Editing an antibody Fv against a Hahella protein

The target is a putative gamma-glutamylcyclotransferase from Hahella.

Target sequence: MFSAADSTIVIRTCALSTPLFCYGTLRHPHVMQRLLGWTPEASAARLPGYRCLQVVGKAYPGLWRDRNADCTGYLYHGLTQHDITRLDHYEGDDYVRRYCMVRTPGGGRLIAWVYLYRRPEKLTTRIWRYETFLRDSLVNYLGEL

Starting Fv, with heavy (HC) and light (LC) chains each numbered sequentially: VH: QVQLVQSGAEVKKPGASVKVSCKASGYNVTNQFIHWVRQAPGQGLEYMGWIHLGRGDTNYAQKFQGRVTMTRDTSISTVYMEVRRLRSDDTAVYYCATPRGVDLVWGQGTLVTVSS VL: DIVMTQSPSSLSASVGDRVTITCRASQNIGNNLHWYQHEPGKAPKLLIYAGFVLKGGVTSRFSGSGSGTDFTLTISTLQPEDFATYYCLQYYTSPRTFGGGTKVDIK

The predicted pose of the binder on its target:
Amino acid sequence: MFSAADSTIVIRTCALSTPLFCYGTLRHPHVMQRLLGWTPEASAARLPGYRCLQVVGKAYPGLWRDRNADCTGYLYHGLTQHDITRLDHYEGDDYVRRYCMVRTPGGGRLIAWVYLYRRPEKLTTRIWRYETFLRDSLVNYLGEL
Amino acid sequence: QVQLVQSGAEVKKPGASVKVSCKASGYNVTNQFIHWVRQAPGQGLEYMGWIHLGRGDTNYAQKFQGRVTMTRDTSISTVYMEVRRLRSDDTAVYYCATPRGVDLVWGQGTLVTVSS
Amino acid sequence: DIVMTQSPSSLSASVGDRVTITCRASQNIGNNLHWYQHEPGKAPKLLIYAGFVLKGGVTSRFSGSGSGTDFTLTISTLQPEDFATYYCLQYYTSPRTFGGGTKVDIK
Repeated sequence: MFSAADSTIVIRTCALSTPLFCYGTLRHPHVMQRLLGWTPEASAARLPGYRCLQVVGKAYPGLWRDRNADCTGYLYHGLTQHDITRLDHYEGDDYVRRYCMVRTPGGGRLIAWVYLYRRPEKLTTRIWRYETFLRDSLVNYLGEL
Repeated sequence: QVQLVQSGAEVKKPGASVKVSCKASGYNVTNQFIHWVRQAPGQGLEYMGWIHLGRGDTNYAQKFQGRVTMTRDTSISTVYMEVRRLRSDDTAVYYCATPRGVDLVWGQGTLVTVSS
Repeated sequence: DIVMTQSPSSLSASVGDRVTITCRASQNIGNNLHWYQHEPGKAPKLLIYAGFVLKGGVTSRFSGSGSGTDFTLTISTLQPEDFATYYCLQYYTSPRTFGGGTKVDIK
């Protein structure tokens, strides 16, 4: 049990699976709907110690370790093993899923799965912004799924 | 492909309770969060809370904490929303809804009339 | 609970008018805001999600702007089918909360 979770997060009282923190394209409910066949409920969260950067030539981001930064994203609860297998396949070999500590808006902390980027040489110095993805890349990205 | 079907209209006296059902059908409904929203005559939409169909955990809007209870029966993929100690201002159409992509799939609505 | 303050509560306008509706959140919600169009007796219709993204199939007369605490829905050239009630909805934290609504009536 992840006892570091804040008691103010009452929706997790009986959780049996580790939630997933998503900071990139998986934040979009339509992407999740297409990949999983259902839309998980999301809640806001932040991942301390990482900076979300653009990947050269890609619409999706990668994380860079930066102890003075944090990364905004969503938590998804209730994903099945089948769902996780499908997401692992979607992320492919350039990402690895690891445990990290995330923060909630109420100040709570909990352990979540995070897809960490394995190709730091492909990261730019430019911040990846979810708003920019929604504005500029989303339509083409959904079309290619 | 998810569908939500609600129980029929109810007429209740003040002080009574009402329990509205919402049956979910479709792919993977046991992982669905079912949201409840109501609209009183001449009023705006009012979010009430949610229940997770499979796990049974709940979250209530502050206004409804203490008077509303949500439960479920996983064997028939159905959630229930109960309002206790009914007042005339609880007269409303009650909707269940569940996310699909960026949108919601809505039940057909259940009119609850509380008359003195 | 996050309070969503919507204004105006109602307005009268003519076909062809530009209409602006605002919504203010009691705390920073990023872009976690939807705009709905609603007629009583029907399901709410999603127009704009994530503060500014037009839902597929929705006419480009609708646009959304803002982030953080202040959000705006704009109807550039009001049409007869646009006379309805409009709601913002935040989904940053549970519980989700609606604004009070803005009824757009024919002048």

All structures and binding effects described here are computed predictions, not measurements.

The first candidate is HC Q32V + R100E. HC Gln32 only grazes target Trp38 and Thr39, and HC Arg100 brushes target Gln33 and Thr39. The predicted effect is negative, so the starting Fv remains the working design. HC Val32 holds no lasting contact, HC Glu100 rests against target Gln33, and HC Phe33 gains packing with target Trp38 and Pro40. These added contacts do not explain the decline.

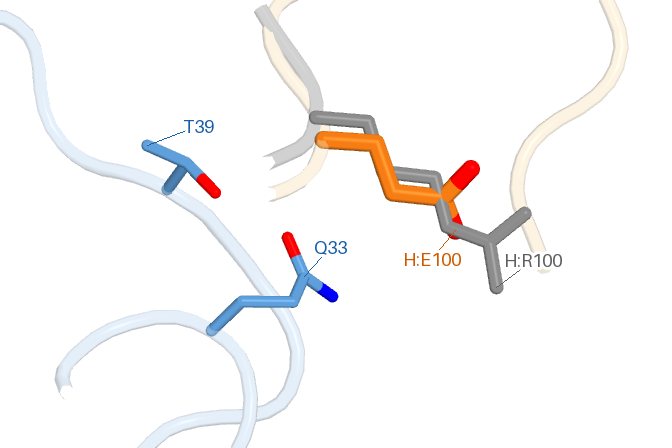
HC R100E near target Gln33 and Thr39, with the old side chain gray, the new one orange and target residues blue. Only one of the repeated predictions is pictured each time, with dashes for its possible hydrogen bonds; the text follows the consensus of the predictions, so the two can differ.

Next comes HC N28F + LC N32Y. HC Asn28, in CDR-H1, lies against target Trp38, while LC Asn32, in CDR-L1, packs against and hydrogen-bonds to target Tyr74. The calculation strongly disfavors the pair. No reliable binding pose emerges; an aromatic ring may be too bulky at either site.

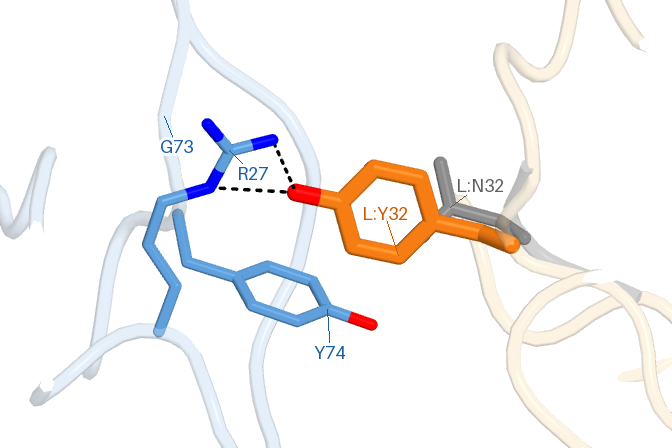
LC N32Y with target Arg27, Gly73 and Tyr74.

HC F33L + D57S changes a CDR-H1 ring that leans on target Glu41 and a CDR-H2 aspartate with no stable target contact. The candidate is predicted to be strongly deleterious, and its placement is uncertain. Leucine may be a poor substitute for the flat ring, though the two edits cannot be separated.

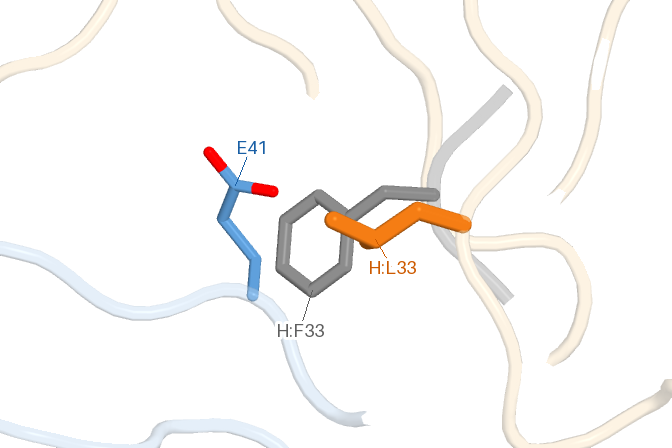
HC F33L beside target Glu41.

In CDR-H3, HC R100Q + V102F replaces the arginine that brushes target Gln33 and Thr39 and the valine that sits against target Pro29. The predicted effect is large and negative. There is no dependable pose to inspect, but phenylalanine could crowd a spot that fits the compact valine.

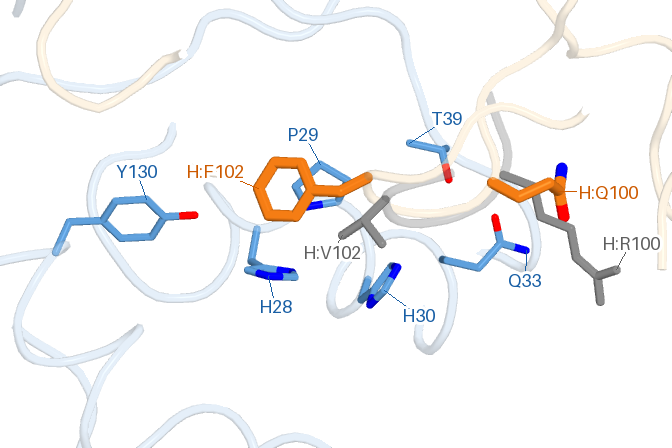
HC R100Q + V102F with target His28, Pro29, His30, Gln33 and Thr39.

LC F52M + Y92L exchanges two aromatics. LC Phe52, in CDR-L2, covers target Glu131, Leu134 and Arg135 on a helix, and LC Tyr92, in CDR-L3, contacts target Ala44 and Pro105. This is heavily disfavored by the calculation, which cannot place the Fv with confidence. Both replacements are hydrophobic, so ring shape may matter at one or both sites.

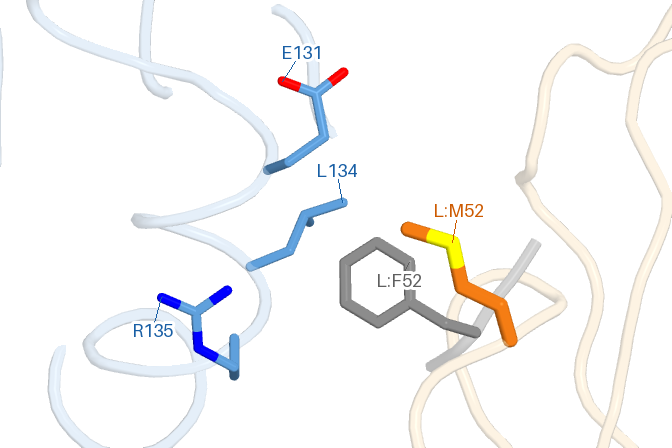
LC F52M with target Glu131, Leu134 and Arg135.

HC D57N + LC N32D removes a charge from a residue with no steady partner and puts one on the hydrogen-bond partner of target Tyr74. The combination is predicted to be highly deleterious. The complex is poorly defined, and the starting contacts offer no clear explanation.

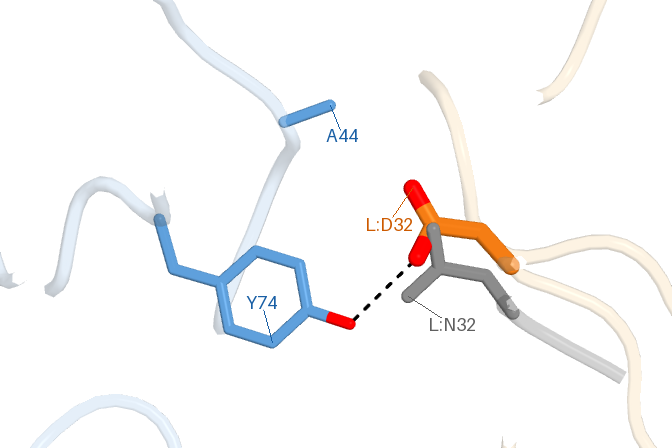
LC N32D near target Ala44 and Tyr74.

In HC N31D + LC Y49F, the CDR-H1 asparagine being replaced touches target Trp38, and the framework tyrosine both packs against and hydrogen-bonds to target His28. The predicted effect is sharply negative, with no trustworthy pose. Phenylalanine lacks the hydrogen-bonding hydroxyl, which is one plausible cause; a new charge beside the target tryptophan is another.

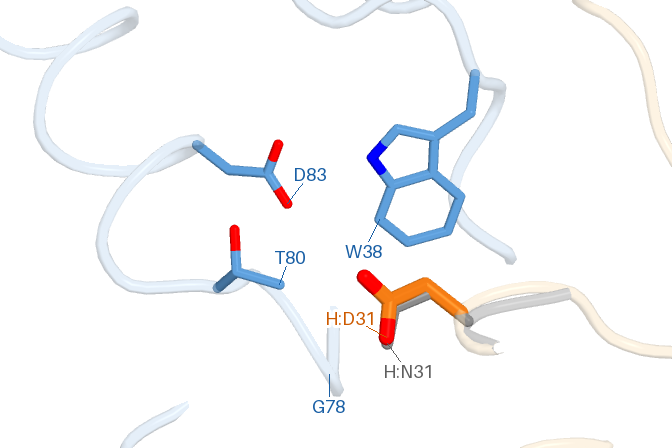
HC N31D, overlaid on the earlier design's pose, with target Trp38, Gly78, Thr80 and Asp83.

HC D57N returns in HC D57N + P99A. HC Asp57 has no persistent contact, and HC Pro99, in CDR-H3, rests on target Thr39. The pair is predicted to be beneficial and becomes the working design. HC Asn57 stays unengaged, and HC Ala99 keeps the threonine contact. Elsewhere, HC Phe33 gains target Trp38, and LC Tyr92 forms a backbone-to-backbone hydrogen bond with target Ala44. Lifting proline's backbone constraint may let the Fv settle more closely, although neither edit is tested alone.

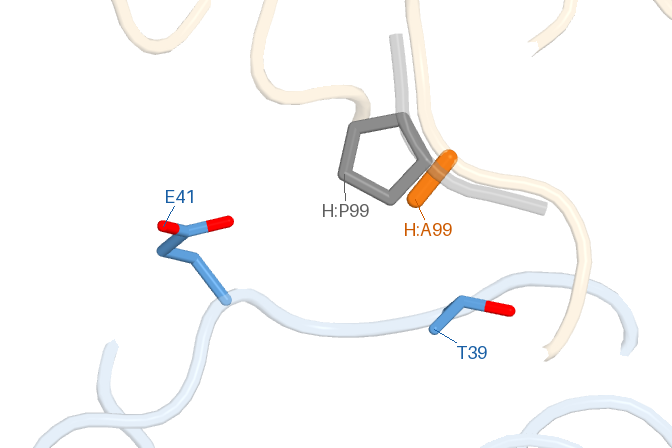
HC P99A with target Thr39 and Glu41.

HC N28G + Q32R alters CDR-H1, where HC Asn28 now hydrogen-bonds to the backbone of target Leu36 and HC Gln32 skims target Trp38. The calculation disfavors this by a wide margin and finds no convincing pose. Glycine cannot supply the side-chain hydrogen bond, and arginine may be hard to accommodate.

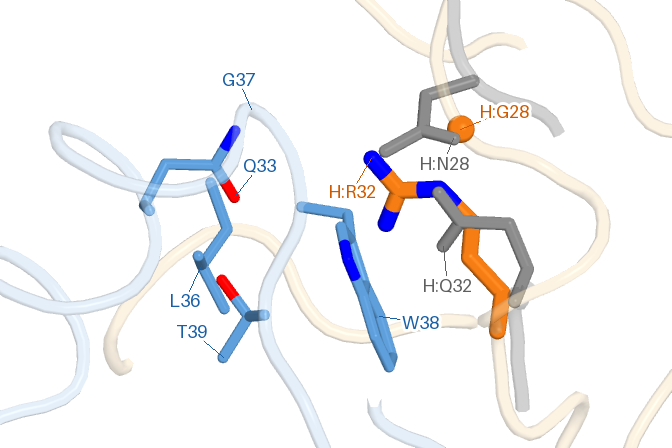
HC N28G + Q32R, overlaid on the earlier design's pose, with target Gln33, Leu36, Gly37, Trp38 and Thr39.

LC N32D + T93V edits the asparagine bonded to target Tyr74 and a CDR-L3 threonine lying against target Pro105. The predicted effect is positive, and both edits join the working design. LC Asp32 preserves the hydrogen bond and packing, and LC Val93 still meets the proline. Trading a hydroxyl for a methyl may suit that nonpolar ring. The working design now contains HC D57N + LC N32D, the pair disfavored earlier, so their effect appears to depend on the accompanying edits.

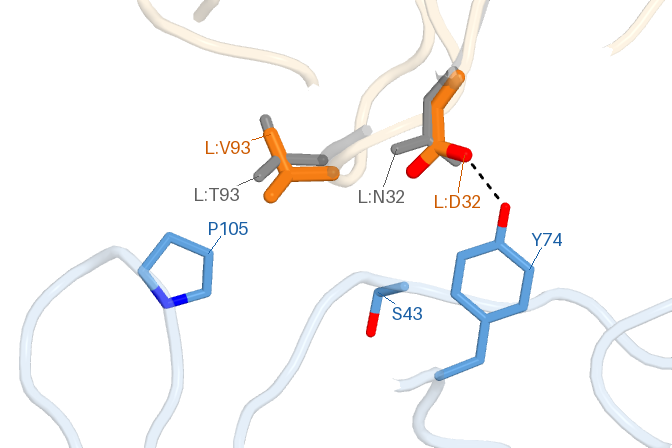
LC N32D + T93V with target Ser43, Tyr74 and Pro105.

HC Q32R + R100Q changes two marginal contacts, HC Gln32 with target Trp38 and HC Arg100 with target Gln33 and Thr39. It is predicted to be strongly deleterious, and the binding mode is unresolved. HC Arg32 has now appeared in two heavily disfavored candidates, which suggests that a long cationic side chain fits poorly there.

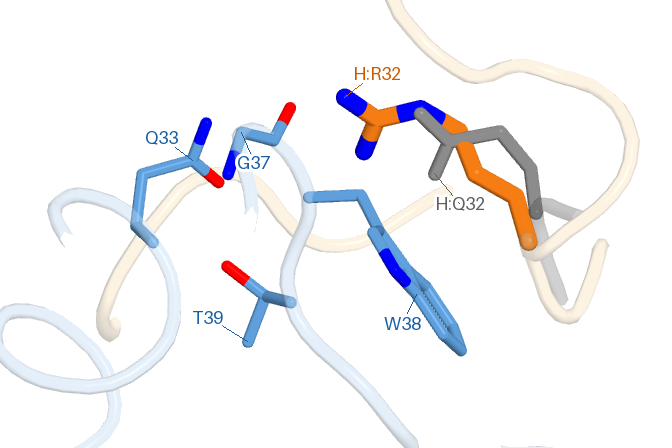
HC Q32R, overlaid on the earlier design's pose, with target Gln33, Gly37, Trp38 and Thr39.

The next candidate is HC R55T + LC Y92D. HC Arg55, in CDR-H2, lightly touches target Leu16 and Gly78. LC Tyr92 packs against target Ala44 and Pro105 alongside its backbone hydrogen bond. A large negative effect is predicted, without a reliable pose. A short, charged aspartate probably cannot cover this nonpolar patch, though losing the arginine may also contribute.

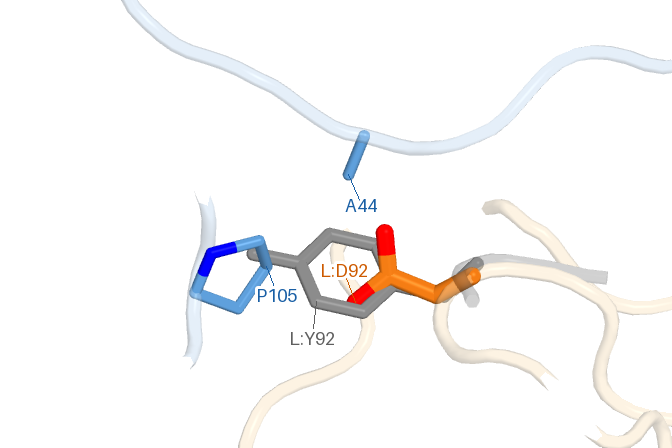
LC Y92D, overlaid on the earlier design's pose, with target Ala44 and Pro105.

HC H52N + R100Q replaces a CDR-H2 histidine that grazes target Trp38 and Gly78, along with the arginine at the edge of target Gln33 and Thr39. The calculation favors it, and both edits are carried forward. HC Asn52 has no stable contact, and HC Gln100 remains marginal, but HC Arg55 gains a hydrogen bond to the backbone of target Leu79. The smaller asparagine may give that arginine room. Since HC R100Q is accommodated here, its earlier partners, HC V102F and HC Q32R, look like the likelier liabilities.

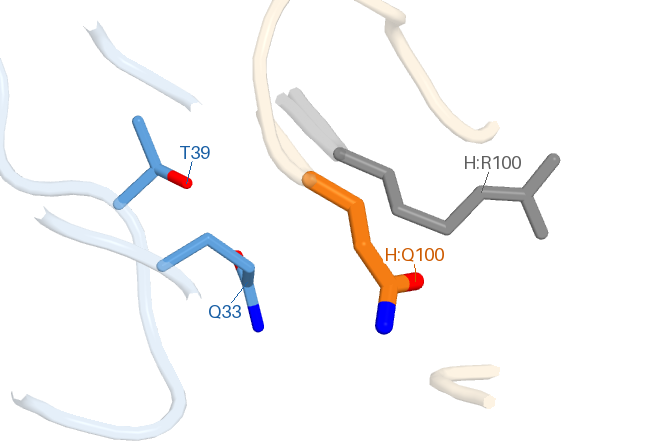
HC R100Q near target Gln33 and Thr39.

HC Q100Y + L104Y puts two tyrosines in CDR-H3. HC Gln100 just reaches target Gln33 and Thr39, and HC Leu104 has no regular target partner. The predicted effect is strongly negative, leaving the Fv's position in doubt. Such sparse contacts explain little, but the added bulk might distort the loop.

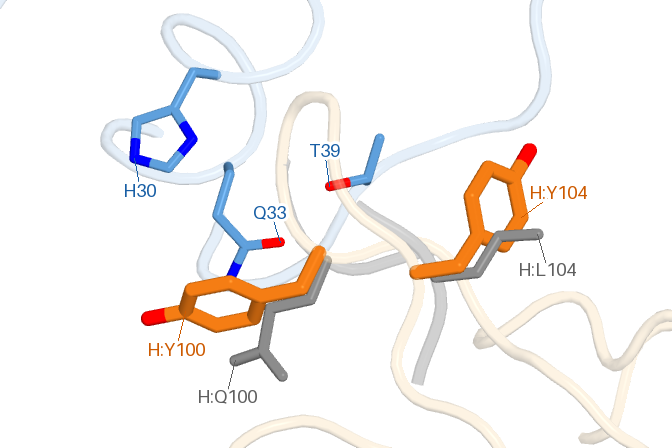
HC Q100Y + L104Y with target His30, Gln33 and Thr39.

LC Y49S + R96K changes the tyrosine that packs against and hydrogen-bonds to target His28, and the CDR-L3 arginine that forms a salt bridge with target Glu41. The pair is predicted to be deleterious, and the working design stands. LC Lys96 keeps the salt bridge and HC Asn28 gains packing with target Trp38, but LC Ser49 loses the histidine. Serine's short reach is a likely cause, although lysine may also carry a cost.

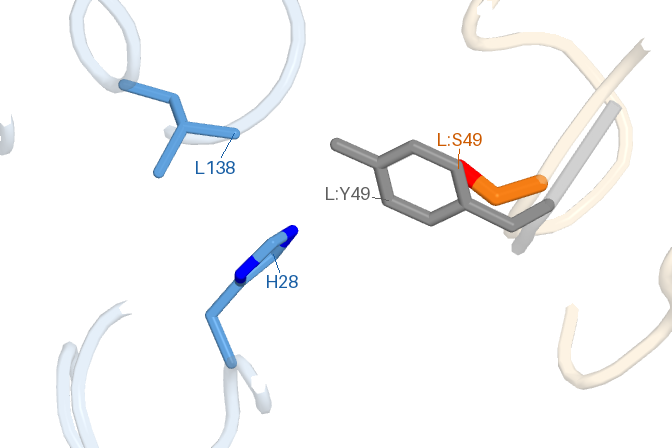
LC Y49S with target His28 and Leu138.

The best design overall carries HC H52N + D57N + P99A + R100Q and LC N32D + T93V. The calculation strongly favors it over the start, and its interface is predicted with confidence.

Final sequence: VH: QVQLVQSGAEVKKPGASVKVSCKASGYNVTNQFIHWVRQAPGQGLEYMGWINLGRGNTNYAQKFQGRVTMTRDTSISTVYMEVRRLRSDDTAVYYCATAQGVDLVWGQGTLVTVSS VL: DIVMTQSPSSLSASVGDRVTITCRASQNIGNDLHWYQHEPGKAPKLLIYAGFVLKGGVTSRFSGSGSGTDFTLTISTLQPEDFATYYCLQYYVSPRTFGGGTKVDIK

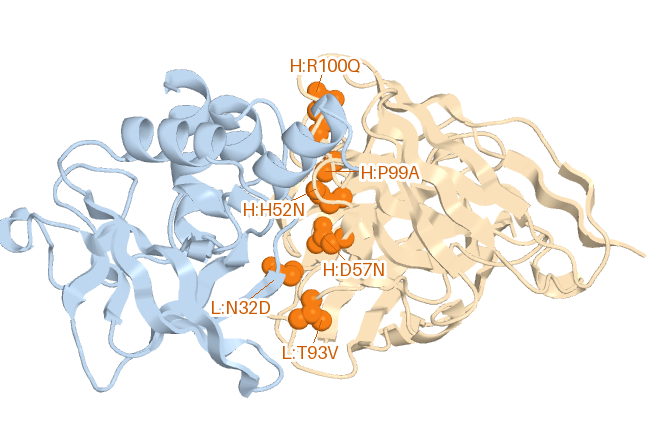
The whole final complex, with the target pale blue, the binder pale orange and side chains that differ from the start as orange spheres.

The predictions favor a binder that surrounds target Glu41 with a cation at LC 96, a hydrogen-bonding histidine at HC 35 and an aromatic ring at HC 33, which also covers target Trp38 and Pro40. They favor keeping the light-chain aromatics: LC Tyr49 for target His28, LC Phe52 for the helix around target Leu134, and LC Tyr92 for target Ala44 and Pro105. Small side chains suit the close packing of HC Ala99 with target Thr39, HC Val102 with target Pro29 and His30, and LC Val93 with target Pro105.

Hydrogen bonds complete the modelled interface. HC Asn28 reaches the backbone of target Leu36 and Gly37, HC Arg55 that of target Leu16 and Leu79, and LC Asp32 pairs with target Tyr74, while the HC Gly101 backbone engages target Gln33 and Thr39. Neutral amides are accommodated at the peripheral HC 52, 57 and 100.

The predictions argue against removing the interface aromatics, adding rings to CDR-H3, HC 28 or LC 32, and placing arginine at HC 32. Because every candidate carries two edits, each single-position preference remains an inference.